# Nanobody mutations against an ArsR family regulator

The target is an ArsR family transcriptional regulator from the TACK group, possibly a single domain of it: MSNSFLENPENEIEVLMGDIVRVLGLLLGRLWLSELCSEVSAFRTSLGRPQDFSEKDLKNAIKRLEDLKIVSVEEGLRATFGAPEQDFLVGLNVAVPIIEFLSKDEDVKRYRLLLKGS

The starting binder is a 118-residue nanobody: EVQLQASGGGLVQPGGSLRLSCAASGITVSDYGMSWYRQAPGKQREVVATILRKGGIFYQDSVEGRFTISRDMAKNTVYLQMNSLKPEDTAVYFCNAKTFGYGFADYWGQGTQVTVSS

The two are predicted to dock like this:
Amino acid sequence: MSNSFLENPENEIEVLMGDIVRVLGLLLGRLWLSELCSEVSAFRTSLGRPQDFSEKDLKNAIKRLEDLKIVSVEEGLRATFGAPEQDFLVGLNVAVPIIEFLSKDEDVKRYRLLLKGS
Amino acid sequence: EVQLQASGGGLVQPGGSLRLSCAASGITVSDYGMSWYRQAPGKQREVVATILRKGGIFYQDSVEGRFTISRDMAKNTVYLQMNSLKPEDTAVYFCNAKTFGYGFADYWGQGTQVTVSS
């Protein structure tokens, strides 16, 4: 049941949890929190879907994924044009069921094709 | 209710010193990464100093060696000791607290004015 949100989300937070997992899987498995909002928005837009979520919802989704041990969140300093700024690095925990799901996921397949321009 | 009360600003001559205080209520400062930011007229807000939850400390290049960030756990207060002040340090200084534990949080205090002028 812990991964059921990937196939059968029951609410908007669970849909967002699934989007986060897919985006992290596509983008090297780790992203800063400050980057993740725009990357999830881009993912949804590319698939012709609503970008209708708040930053609060995104953070709630990340927290649930962390509680499920699907992602890890670490504090750190993100490089900027100026001085480094405190941020949170969100990383996908490598697990066989998640990797297998992502390898077959239709949204991931579609997004990859769109990035190729085909 | 969370409050970050910044104080200790004022008018000082070049070469002088000031100590800024950020007294926190509604949170425990050791659970948060704490930062000082500043904003000069017509400029973007910039990070000056950060102390992470685990104790890592980072400074903007222009203040390193002159400014010191510290925490007093007993007083639940974060300090910025500002020595060898220059006219270019003139700005409104803001205290910031960020954490991901116990739900994500990003709190800002009201600013305190620092003016360095002969």

The site spans the target's helix residues L33, K59, I62 and K63, strand residues V73, E75, L77, E85, Q86 and F88, and loop residue A83. The binder's CDR3 lies against the helices and F88, its CDR2 meets E75, L77 and Q86, and framework residues V47 and Q60 rest near A83. Numbering is sequential along each chain.

All structures and binding effects described here are computed, and none has been measured. Each variant is compared with the reference, the best design up to that point.

## G to N at position 33

G to N at position 33, in CDR1, is predicted to be severely damaging. The binder's G33 only grazes target E75 and Q86, and with asparagine there, no reliable pose emerges. Glycine has no side chain, so its value may lie in the room it leaves for those target residues.

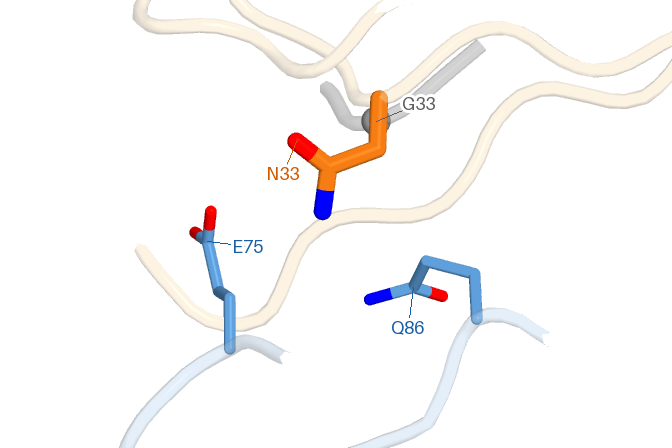
G to N at binder position 33 near target E75 and Q86, with the old side chain in gray, the new one in orange and target residues in blue. Only one of the repeated predictions is pictured each time, with dashes for its possible hydrogen bonds; the description keeps to bonds found in a majority of the models.

## K to F at position 54, K to Y at position 98

Combining K to F at position 54 with K to Y at position 98 is also predicted to be severely damaging. In the reference, K54 in CDR2 makes a backbone hydrogen bond to target E75, and K98 in CDR3 lies against Q86 and F88. The variant cannot be placed with confidence. Rigid rings may fit poorly where flexible lysines sat, though either mutation could be responsible.

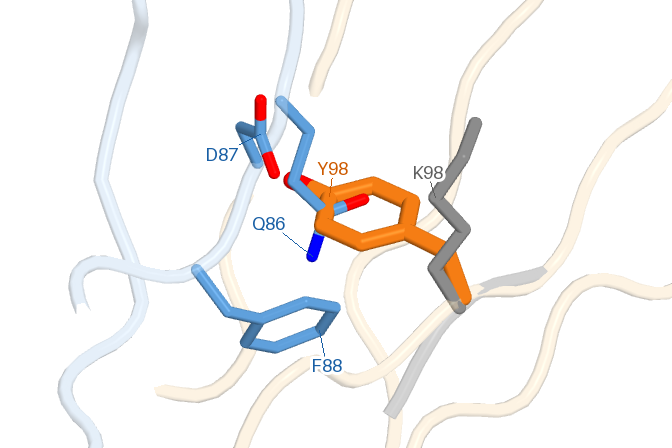
K to Y at position 98 near target Q86, D87 and F88, with the variant laid onto the earlier pose.

## L to T at position 52, F to Y at position 58, F to P at position 100

L to T at position 52, F to Y at position 58 and F to P at position 100 are together predicted to be tolerated, with little net change. The shorter T52 leaves target E75 and only brushes Q86, while Y58 keeps its contact with L77. P100 gives up I62, K63 and V73, touching E75 and F88 instead.

The binder's R53 and K54 lose their backbone hydrogen bonds to E75, but its Y37 gains packing and a hydrogen bond with target E85, which may compensate. The starting design remains the reference.

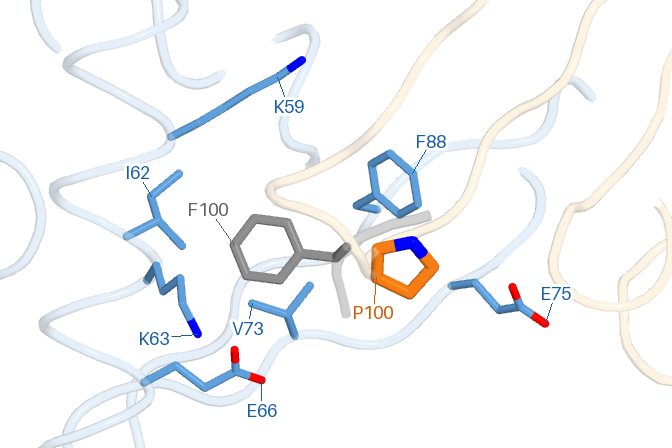
F to P at position 100, with target K59, I62, K63, E66, V73, E75 and F88.

## F to W at position 100

The single mutation F to W at position 100 is predicted to be advantageous, and this variant becomes the reference. F100 lies against target I62, K63, V73 and F88. Tryptophan keeps these contacts, extends to L33 and K59, and forms a hydrogen bond with E66. Its larger ring and NH donor appear to suit a nonpolar patch with an acid at the edge.

Elsewhere, binder L52 gains contact with target L77, and R53 loses its salt bridge to E75.

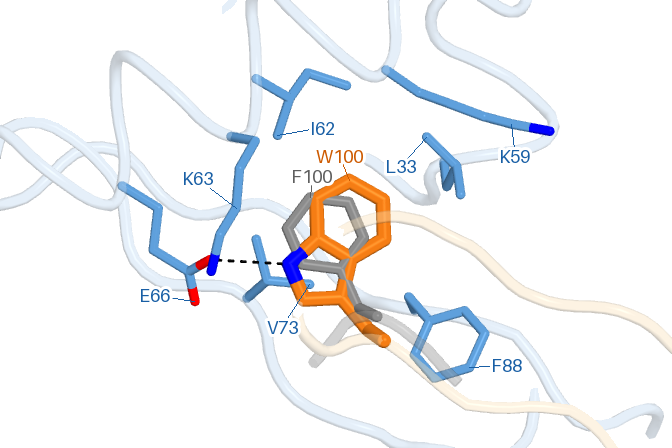
F to W at position 100, with target L33, K59, I62, K63, E66, V73 and F88.

## W to F at position 100, G to R at position 101

The predicted effect of W to F at position 100 with G to R at position 101 is damaging. Phenylalanine loses target L33 and K59, and it touches E66 without being able to donate a hydrogen bond. The backbone hydrogen bond from G101 to target K63 also disappears, leaving R101 in only faint contact. Losing tryptophan plausibly accounts for the decline, and the arginine's own effect is unclear.

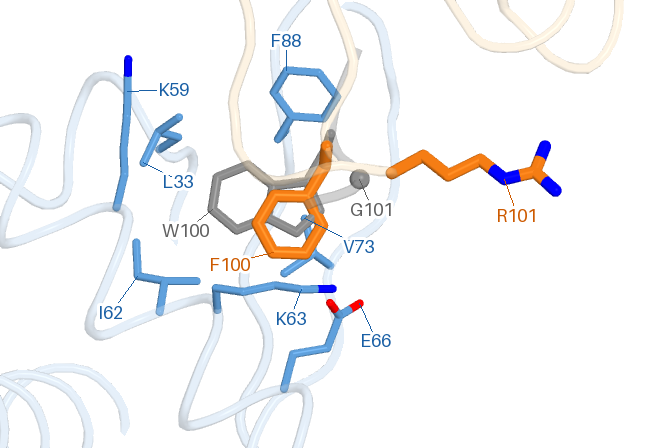
W to F at position 100 and G to R at position 101, with target L33, K59, I62, K63, E66, V73 and F88.

## R to T at position 53, F to Y at position 104

R to T at position 53, paired with F to Y at position 104, is predicted to be advantageous. T53 retains the packing and backbone hydrogen bond to target E75 and adds a further hydrogen bond to it, as suits a short hydroxyl side chain beside a carboxylate. In CDR3, Y104 covers target L33, K59 and F88 just as phenylalanine does.

The visible gain is at position 53, but the two effects cannot be separated. Both mutations join W100 in the reference.

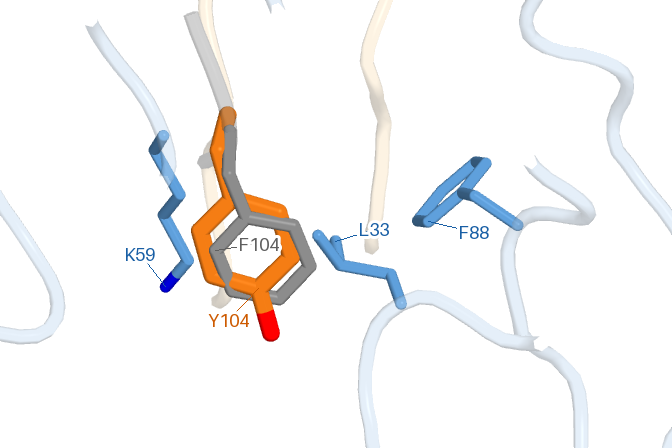
F to Y at position 104, with target L33, K59 and F88.

## G to M at position 33, L to Q at position 52, Y to N at position 104

With G to M at position 33, L to Q at position 52 and Y to N at position 104, the prediction is severely damaging. No dependable pose is found. Methionine adds bulk near target E75 and Q86, glutamine replaces the leucine lying across E75, L77 and Q86, and asparagine removes the ring from L33, K59 and F88. Crowding at position 33 would fit the earlier asparagine result there, although lost nonpolar packing could matter as much.

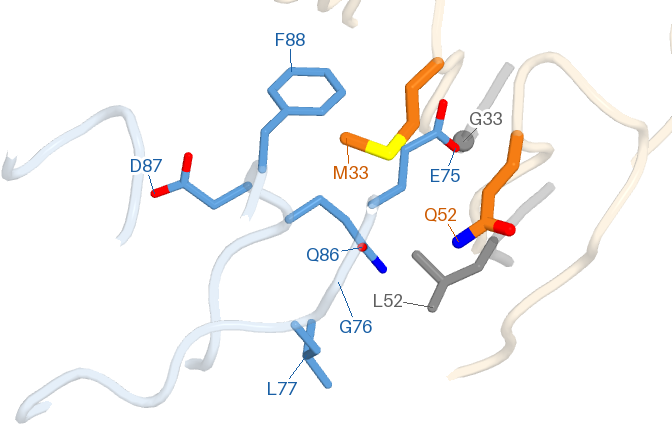
G to M at position 33 and L to Q at position 52, with target E75, G76, L77, Q86, D87 and F88.

## L to K at position 52, F to W at position 58, Y to E at position 104

L to K at position 52, F to W at position 58 and Y to E at position 104 make a set predicted to be severely damaging. The binder again lacks a credible placement. Charges replace side chains that cover target L77 and the L33 and F88 patch, and a larger ring replaces F58 beside L77. Burying charge is costly and may outweigh any attraction to target E75 or K59.

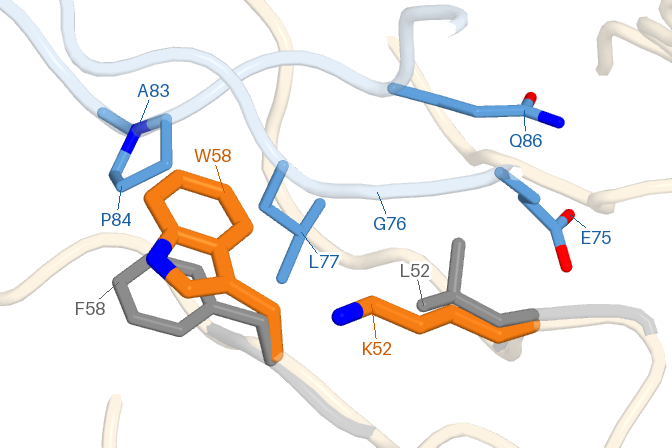
L to K at position 52 and F to W at position 58, laid onto the earlier pose, with target E75, G76, L77, A83, P84 and Q86.

## F to V at position 58, D to N at position 106

F to V at position 58 with D to N at position 106 is predicted to be tolerated, bringing no clear gain or loss. V58 keeps target L77 and also meets P84, suggesting that this CDR2 position does not need a ring. Neither residue at position 106 makes lasting contact with the target. The reference is unchanged.

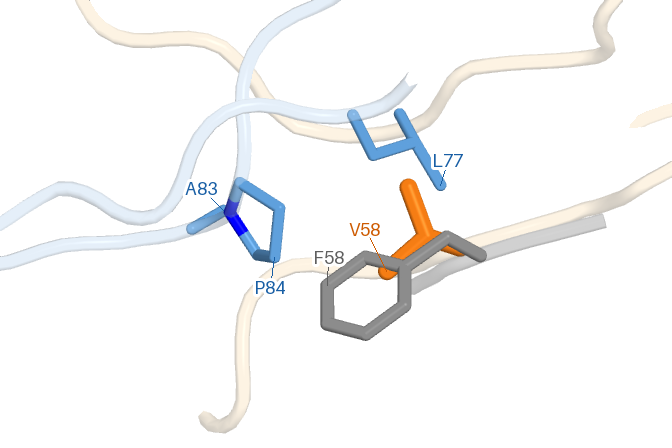
F to V at position 58, with target L77, A83 and P84.

## T to R at position 53, F to Y at position 58, W to F at position 100

Taken together, T to R at position 53, F to Y at position 58 and W to F at position 100 are predicted to be damaging. R53 trades threonine's extra hydrogen bond for a salt bridge to target E75, and binder K54 regains its backbone bond there. Y58 spreads from L77 to A83 and P84. F100, however, loses K59 and the hydrogen bond to E66. The added contacts apparently do not make up for reversing earlier mutations.

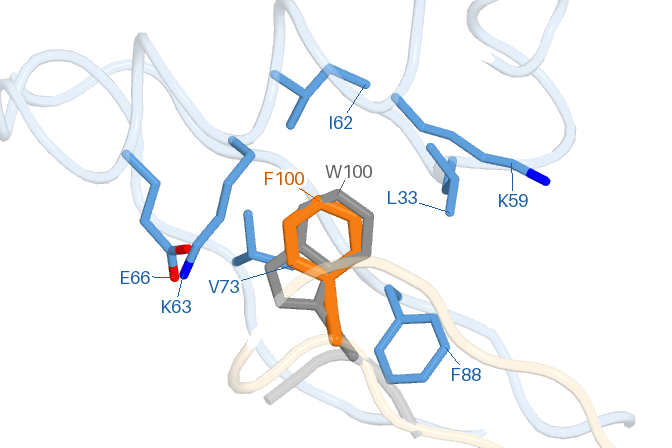
W to F at position 100, with target L33, K59, I62, K63, E66, V73 and F88.

## D to N at position 106

On its own, D to N at position 106 is predicted to be tolerated, with essentially no change. This CDR3 position stays clear of the target. Binder K98 gains a hydrogen bond to the backbone of target Q86 without evident benefit, and the mutation is not kept.

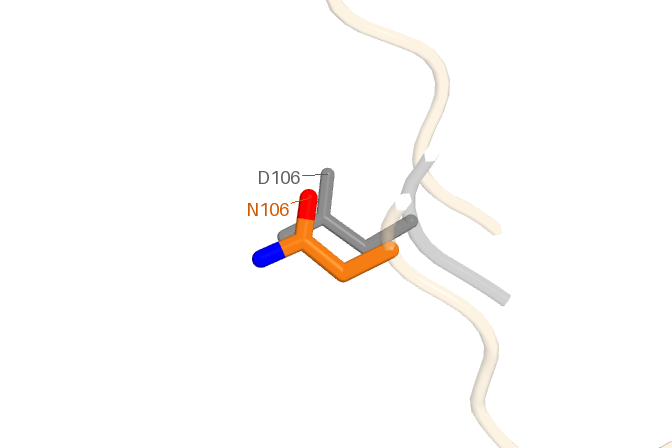
D to N at position 106, with no target residue close enough to be drawn.

## T to R at position 99

T to R at position 99 is likewise predicted to be tolerated and about neutral. Both residues merely skim target F88, so the added length and charge seem to find no partner. The reference keeps T99.

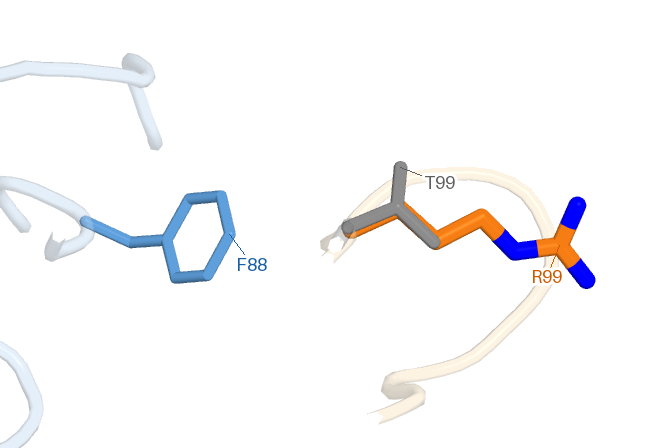
T to R at position 99, beside target F88.

## L to Y at position 52, T to L at position 53

For L to Y at position 52 with T to L at position 53, the predicted effect is severely damaging, and the binder moves to a different pose. Y52 now lies against target P9, E10, N11 and V15 and hydrogen-bonds to E12, while L53 grazes N8 and E10. A bulkier ring at 52 and the missing hydroxyl at 53 may spoil the fit around E75, and the new contacts do not compensate.

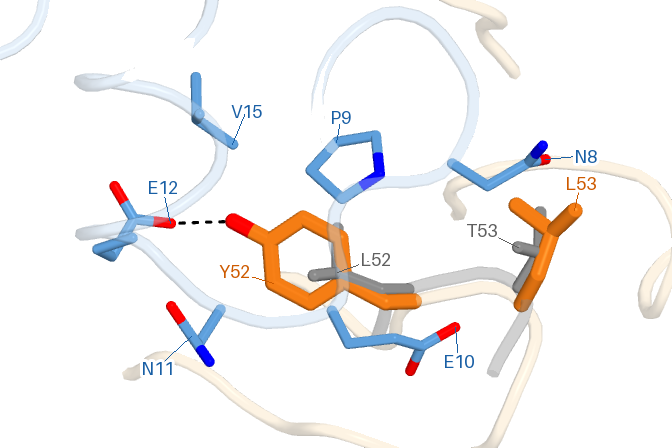
L to Y at position 52 and T to L at position 53, with the old binder laid onto the new pose beside target N8, P9, E10, N11, E12 and V15.

## K to P at position 54, G to R at position 101, Y to L at position 104

The combination of K to P at position 54, G to R at position 101 and Y to L at position 104 is predicted to be severely damaging. It yields no trustworthy pose. In the reference, K54 and G101 make only marginal contact with target E75 and K63, respectively, whereas Y104 lies against L33, K59 and F88. Leucine may cover that patch poorly, or proline may distort CDR2.

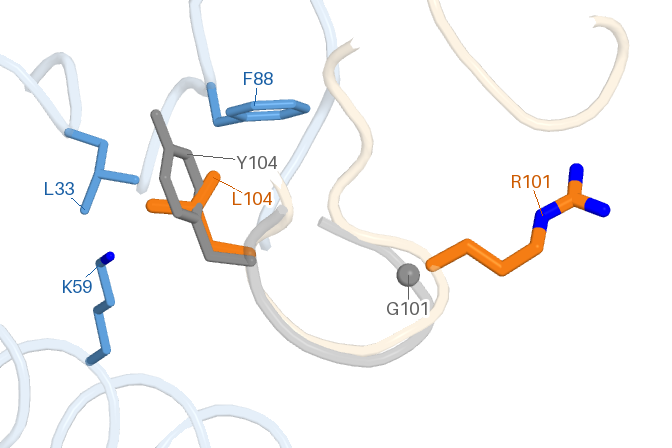
Y to L at position 104 and G to R at position 101, with target L33, K59 and F88.

## G to N at position 56, F to V at position 58, G to R at position 101

G to N at position 56, F to V at position 58 and G to R at position 101 are jointly predicted to be advantageous, and all three enter the reference. V58 again adds target P84 to L77, and binder L52 gains contact with G76. Neither N56 nor R101 holds a steady contact with the target.

The contacts do not fully explain the gain, since V58 made the same ones in a neutral variant. An effect on loop shape is possible, but no single mutation can be credited.

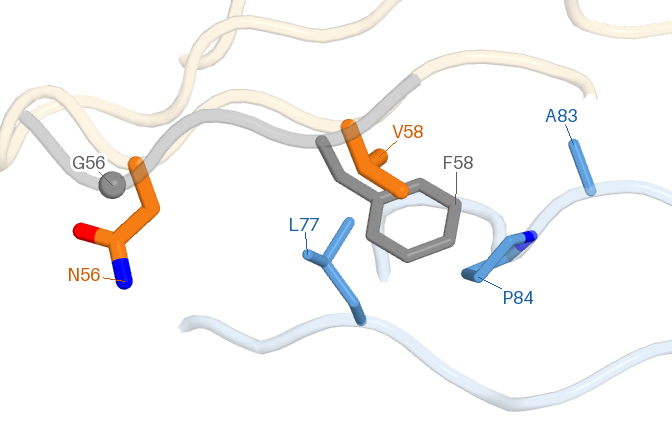
F to V at position 58 and G to N at position 56, with target L77, A83 and P84.

## G to M at position 33, T to Y at position 53

G to M at position 33 with T to Y at position 53 is predicted to be severely damaging. No convincing pose remains. Methionine replaces the glycine beside target E75 and Q86, and a large ring replaces the threonine bonded to E75. Either may crowd the strands, though every variant that replaces G33 has a similar outcome.

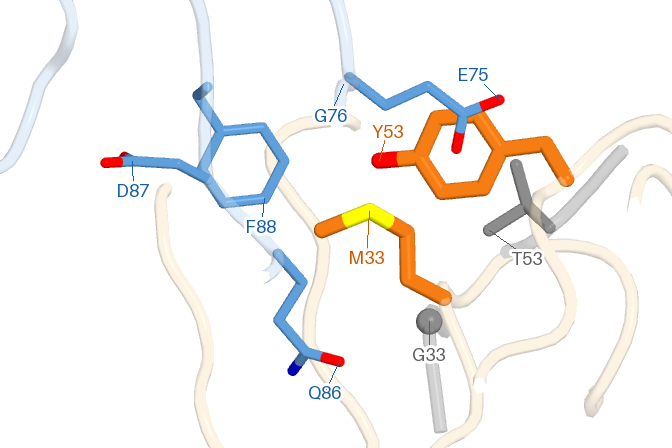
G to M at position 33 and T to Y at position 53, with target E75, G76, Q86, D87 and F88.

## The resulting design

The best design carries T53, N56, V58, W100, R101 and Y104: EVQLQASGGGLVQPGGSLRLSCAASGITVSDYGMSWYRQAPGKQREVVATILTKGNIVYQDSVEGRFTISRDMAKNTVYLQMNSLKPEDTAVYFCNAKTWRYGYADYWGQGTQVTVSS

It is predicted to bind far better than the starting nanobody, and its modelled interface is moderately confident.

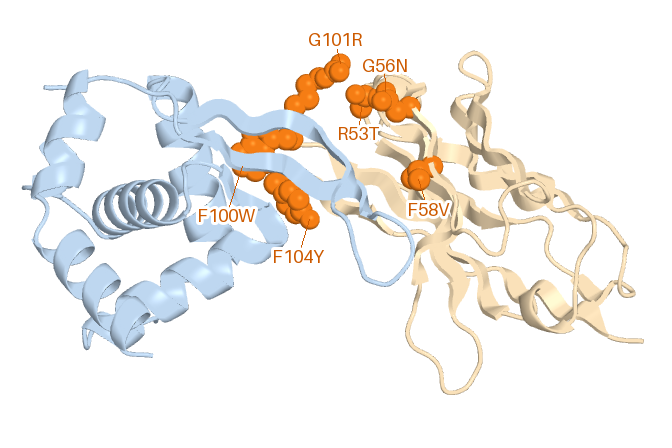
The whole final complex, with the target in pale blue, the binder in pale orange and side chains that differ from the start as orange spheres.

## What this target wants from a binder

The predictions favor aromatic CDR3 residues over the patch around target L33, I62, V73 and F88. The clearest case is tryptophan at binder position 100, which spans the patch and hydrogen-bonds to E66. Tyrosine or phenylalanine suits position 104, while K98 lies against Q86 and F88.

Along the target's strands, they favor compact CDR2 side chains: leucine at 52 across E75, G76, L77 and Q86, threonine at 53 bonded to E75, and valine at 58 against L77 and P84, where a ring also fits. Binder V47, T50 and Q60 complete the interface around target L77, A83 and E85. Positions 99 and 106 appear to matter little.

The predictions argue against replacing the binder's G33. They also disfavor long polar or bulky residues at 52, large nonpolar or aromatic ones at 53, nonaromatic ones at 104, and replacing K54 or K98 with a ring, although these cautions come only from combined mutations.